The target is tetratricopeptide repeat protein 12 from Ditrysia, possibly a single domain of it.

Target sequence: MDKNAWMASVERDAAERAHDKRVRRERAQTLKTRAAKAFRRGDYSGALSCYNKALEQIKDDPTVYCDRALTNVKLKDYQKVFPDCETALRLNEKSYKARIYKAKAHKELEEIDKYEESRKELEEIFPQHKELTDYFLNKKEESEEEN

Starting minibinder: SIEQLEKIEEELEALIEETGNPKKIKALKILLAQTKLTKKEGSPLFIEEFLKYIKKEIEKVKNSN

All structures and binding effects described here come from prediction rather than measurement.

## Trial 1

What does E41D/F46V/E48Q do to the starting binder? It is predicted to be strongly deleterious, and the start remains the current lead. Originally, the binder's Glu41 backbone hydrogen-bonds to target Lys97, Phe46 rests against target Tyr96, Lys97 and Phe136, and Glu48 forms a salt bridge with target Arg40. The variant cannot be placed reliably, so its contacts are unknown.

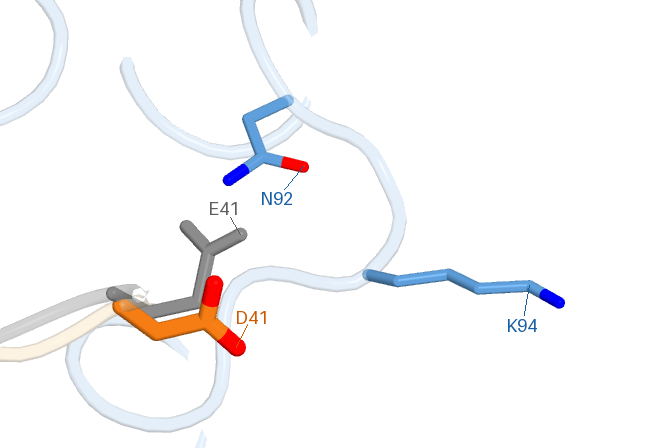
E41D overlaid on the earlier pose near target Asn92 and Lys94, with the old side chain gray, the new one orange and target residues blue. These views use one predicted model apiece and draw its polar contacts as dashes; the text follows the consensus of the predictions, so the two can differ.

## Trial 2

How does A33N/E41D/L45Y fare? Predicted affinity falls. Binder Asn33 stays peripheral, and Asp41 keeps the backbone bond to target Lys97. In helix 3, Leu45 lies against target Ala36, Phe39, Asp67 and Leu70; Tyr45 gives up Ala36 and Asp67 while hydrogen-bonding to Lys74 and Lys139. The ring may fit less well, though its effect is not isolated.

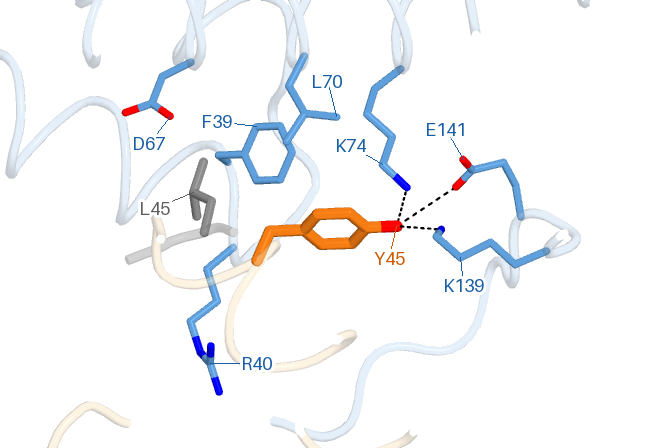
L45Y with target Phe39, Asp67, Leu70, Lys74 and Lys139.

## Trial 3

What about Y53W alone, in helix 3? It is computed to be unfavorable. The larger ring retains target Leu132 and Tyr135 and adds Glu131, while binder Leu37 loses target Phe126. That distant loss may outweigh the added surface.

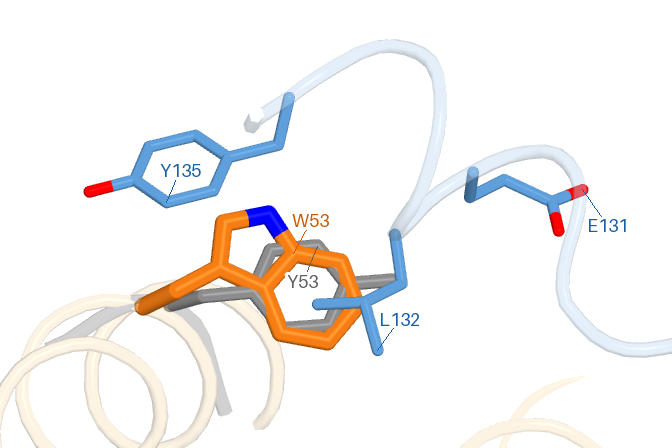
Y53W with target Glu131, Leu132 and Tyr135.

## Trial 4

What follows from L37R/E41K/L45A? The set is predicted to be neutral, leaving the current lead in place. Binder Leu37 touches target Tyr96, Phe126 and His129, whereas Arg37 only grazes Gln128 and His129. Lys41 loses the bond to target Lys97, and Ala45 retains just Phe39 and Asp67. The binder shifts, and new contacts from its Pro44, Glu48 and Glu49 may compensate.

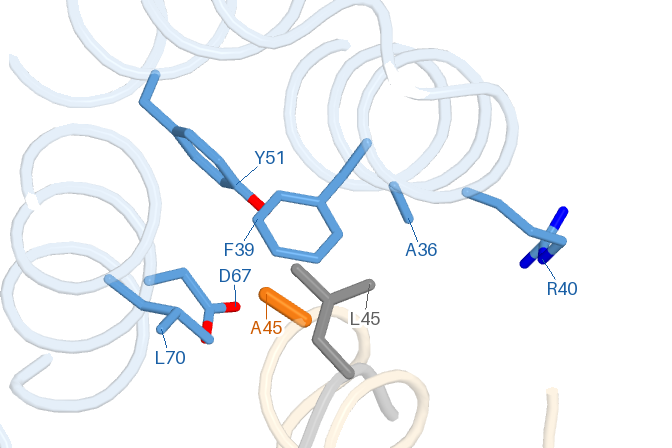
L45A with target Ala36, Phe39, Asp67 and Leu70.

## Trial 5

How does the binder respond to A33T/L37Y/S43R? Predicted affinity falls sharply. Binder Thr33 makes no lasting contact, and Tyr37 retains only target His129. In the loop, Arg43 replaces serine's hydrogen bond to target Asp67 with a salt bridge, but approaches target Lys32 and Lys97. Repulsion and lost aromatic packing could both contribute.

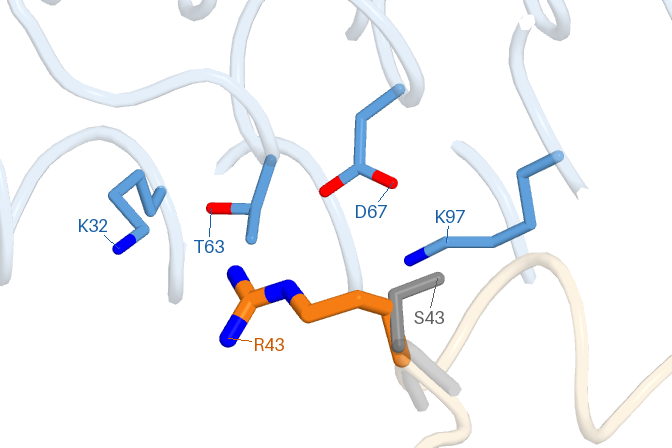
S43R with target Lys32, Thr63, Asp67 and Lys97.

## Trial 6

What happens with S43G, between helices 2 and 3? It is predicted to be beneficial and becomes the current lead. The hydrogen bond to target Asp67 disappears, but binder Gly42 now bonds to target Lys97 through its backbone. Binder Glu41 trades its own backbone bond for one to Lys97's backbone and also meets target Ser95. Glycine's flexibility plausibly lets the turn settle closer.

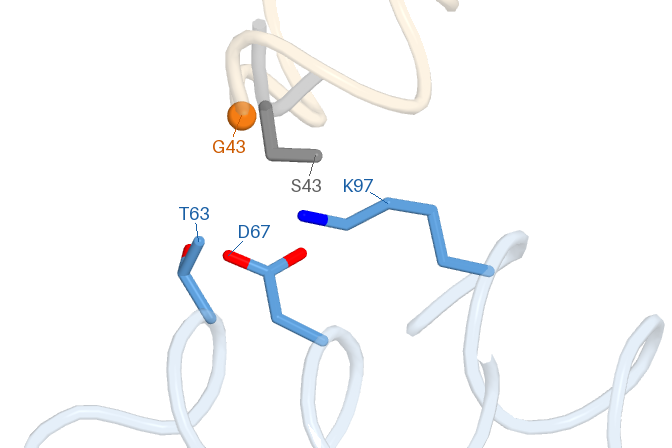
S43G with target Thr63, Asp67 and Lys97.

## Trial 7

Where does Q34S/E49K leave the design? Predicted affinity is essentially unchanged, and the current lead stands. In helix 2, Ser34 exchanges glutamine's contact with target Leu132 for a hydrogen bond to His129. Binder Lys49 loses the salt bridge to target Lys139 but stays against Tyr135 and Phe136. The changes may offset each other, or both may be minor.

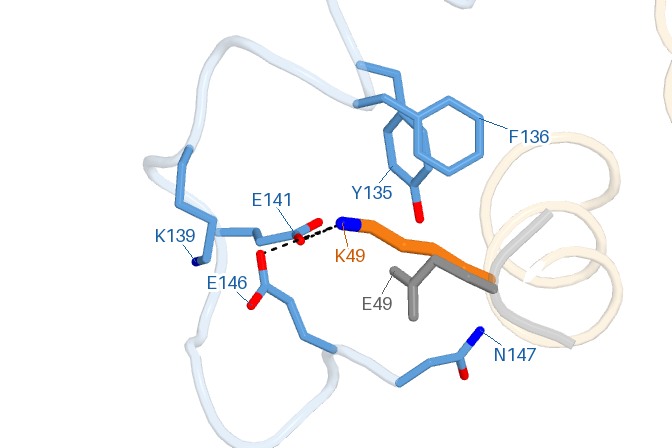
E49K with target Tyr135, Phe136 and Lys139.

## Trial 8

What is the effect of A33G/E48K/E49H? It is computed to be strongly unfavorable. Binder Gly33 remains marginal, while Lys48 and His49 forfeit the salt bridges to target Arg40 and Lys139, respectively. Since losing the second bridge is tolerated in trial 7, suspicion falls on the charge reversal at 48, although glycine could also loosen helix 2.

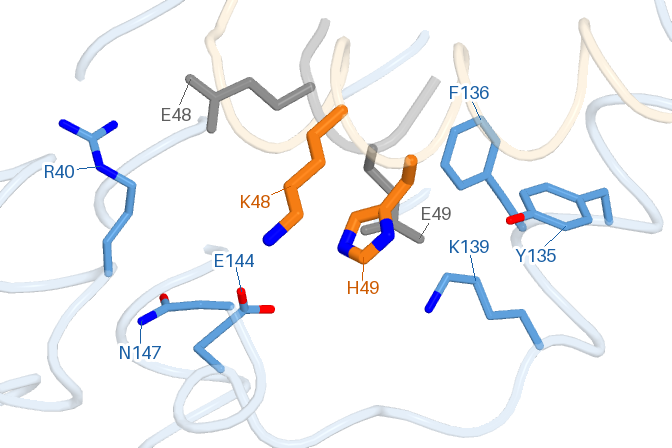
E49H/E48K with target Arg40, Tyr135, Phe136 and Lys139.

## Trial 9

How does L45F/F46T/E48M, all in helix 3, compare? Predicted affinity drops steeply. The binder moves, and its Phe45 keeps target Phe39 but abandons Ala36, Asp67 and Leu70 for Arg40, Glu146 and Asn147. Binder Thr46 and Met48 find no stable partners. Losing aromatic packing and a salt bridge together probably unseats the helix.

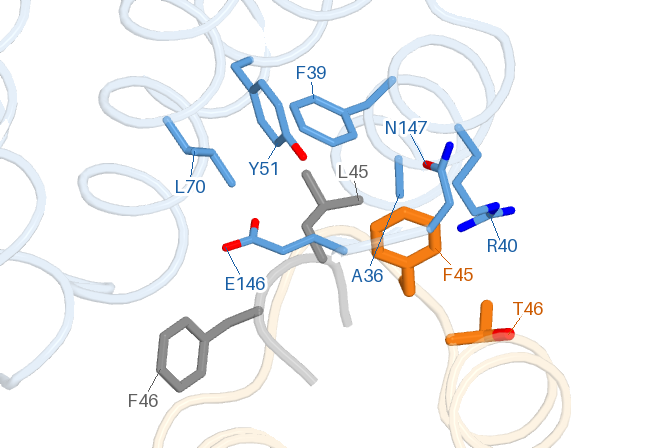
L45F/F46T with target Ala36, Phe39, Arg40, Leu70, Glu146 and Asn147.

## Trial 10

What does E49W do by itself? It is predicted to be deleterious. The ring lies against target Leu132, Tyr135 and Phe136, but gives up the Tyr135 hydrogen bond and Lys139 salt bridge. Binder Phe46 also loses target Phe136. Because Lys49 is tolerated in trial 7, bulk seems a likelier cause than lost charge.

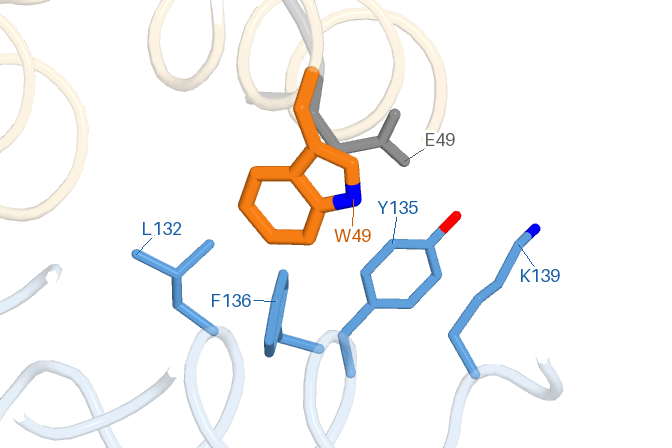
E49W with target Leu132, Tyr135, Phe136 and Lys139.

## Trial 11

How does S1G/E48D turn out? Predicted affinity rises, making this the current lead. The binder's first residue has no lasting target contact in either form. Its Asp48 preserves the salt bridge to target Arg40 with less packing, while Leu45 gains target Tyr51 and Glu49 loses its Tyr135 hydrogen bond. The shorter acid may seat helix 3 better, but neither mutation is tested alone.

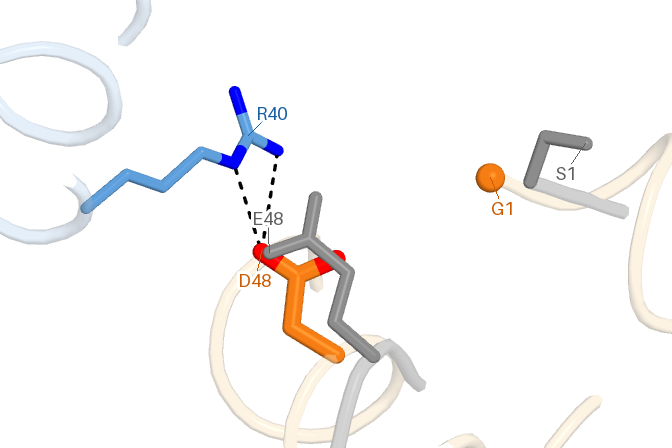
E48D, from the S1G/E48D variant, with target Arg40.

## Trial 12

What comes of A33Q/E41W/F46L? The combination is predicted to be highly deleterious. The binder repositions, bringing its Gln33 against target Glu131. Binder Trp41 turns to target His129, abandoning glutamate's hydrogen bonds with Ser95, Tyr96 and Lys97. Binder Leu46 touches target Leu70 instead of Tyr96, Lys97 and Phe136. Two grips on the same patch vanish, which likely explains the decline.

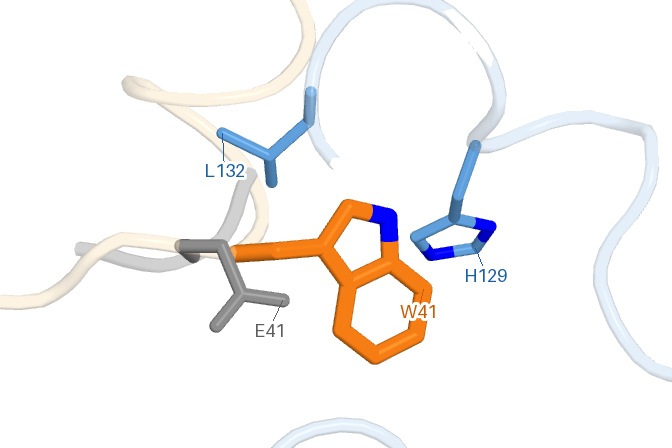
E41W with target His129 and Leu132, the earlier binder overlaid on the new pose.

## Trial 13

And Q34W/L37E/E49A? It is computed to be very unfavorable, and no dependable binding arrangement emerges. In the current lead, Gln34 touches target Leu132, Leu37 meets target Tyr96, Phe126 and His129, and Glu49 pairs with target Lys74 and Lys139. An acid among those rings could be costly, but no single mutation can be blamed.

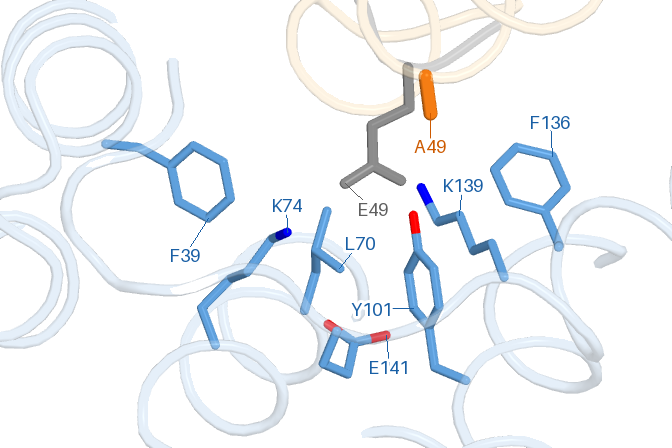
E49A with target Lys74, Phe136 and Lys139.

## Trial 14

What does T19S/A33L change? Predicted affinity falls. Binder position 19, in a loop, stays off the interface. Unlike the smaller alanine, binder Leu33 presses against target Gln128, while Leu37 loses target Tyr96 and Phe126. Added bulk at this edge may pull helix 2 from its seat.

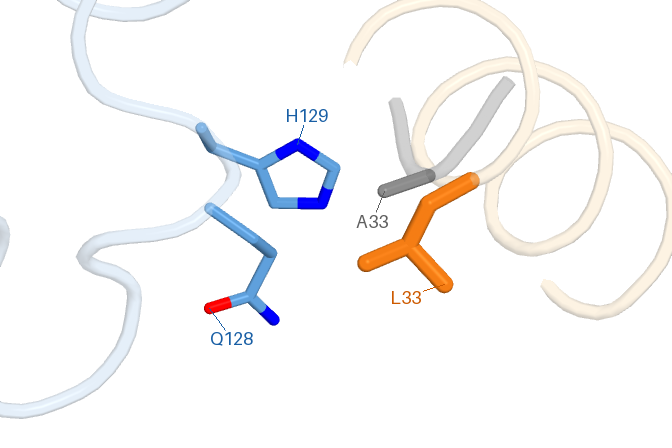
A33L with target Gln128 and His129.

## Trial 15

How does Q34S/T38A/Y53W perform? It is computed to be favorable and becomes the current lead. Binder Ser34 again swaps target Leu132 for a His129 hydrogen bond, position 38 stays out of contact, and Trp53 adds target Glu131. Binder Glu49 regains its hydrogen bond to target Tyr135. Unlike in trial 3, binder Leu37 keeps target Phe126, suggesting that tryptophan's value depends on the surrounding sequence. The credit cannot be divided.

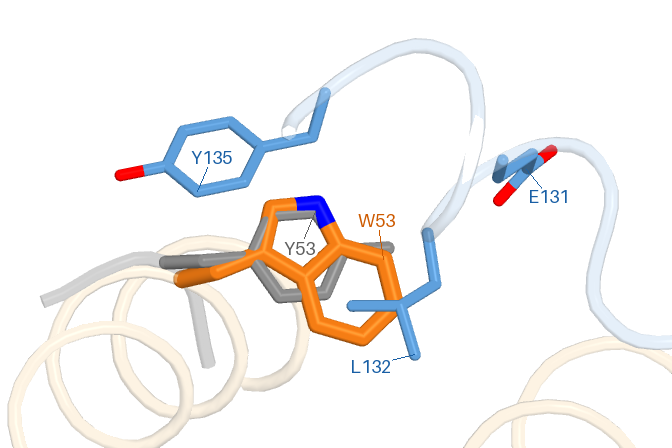
Y53W with target Glu131, Leu132 and Tyr135.

## Trial 16

What about A33S, in helix 2? It is predicted to be neutral, so the current lead keeps alanine. Both small side chains merely brush target Gln128 and His129, and the hydroxyl finds no partner there.

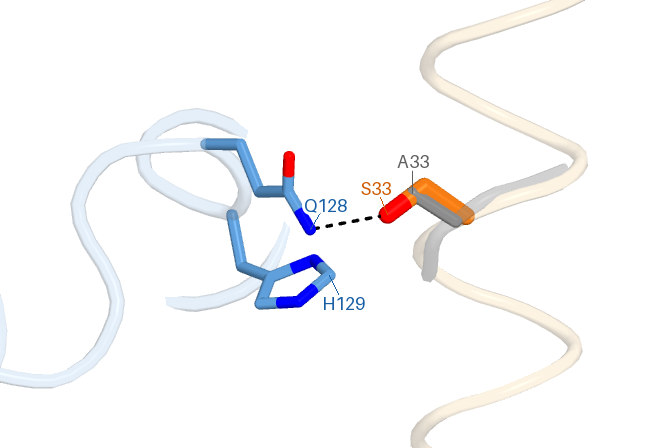
A33S with target Gln128 and His129.

## Trial 17

What results from F50K/W53V? Predicted affinity falls substantially. Binder Phe50 rests on target Leu132, which Lys50 scarcely reaches. Binder Val53 keeps target Leu132 and Tyr135 but loses Glu131, and binder Glu41 loses its bond to target Tyr96's backbone. Removing both rings probably leaves this hydrophobic patch poorly covered.

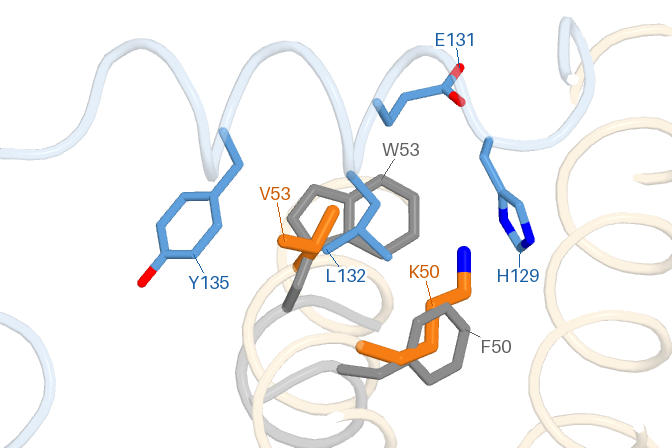
F50K/W53V with target His129, Glu131, Leu132 and Tyr135.

## What the predictions favor

The best design comes from trial 15 and carries S1G/Q34S/T38A/S43G/E48D/Y53W. Its predicted binding is far better than the start's, with a confidently modelled interface.

Final sequence: GIEQLEKIEEELEALIEETGNPKKIKALKILLASTKLAKKEGGPLFIDEFLKWIKKEIEKVKNSN

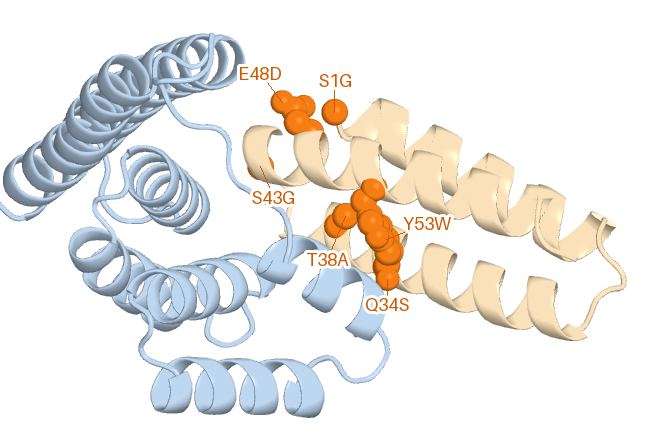
The final complex, with the target pale blue, the binder pale orange and side chains that differ from the start as orange spheres.

The predictions favor a hydrophobic face on helices 2 and 3. Binder Leu37 meets target Tyr96, Phe126 and His129, and Leu45 fits beside target Ala36, Phe39, Tyr51 and Leu70, although both leucines can be replaced in one neutral combination. Aromatic binder residues cover the rest: Phe46 against target Tyr96, Lys97 and Phe136, Phe50 against Leu132, and position 53 against Leu132 and Tyr135, where tryptophan is favored only alongside other mutations.

Around that face, they favor a flexible Gly43, with binder Glu41 and Gly42 hydrogen-bonding to target Lys97, and an acid at 48 for target Arg40. Binder Ser34 bonds to target His129, while Glu49's salt bridge to target Lys139 appears dispensable.

Tryptophan at binder position 49 is disfavored on its own. On evidence from combined mutations, the predictions also discourage bulk at 33, 41 and 43, rings at 45, and removing the acid at 48 or the rings at 46, 50 and 53.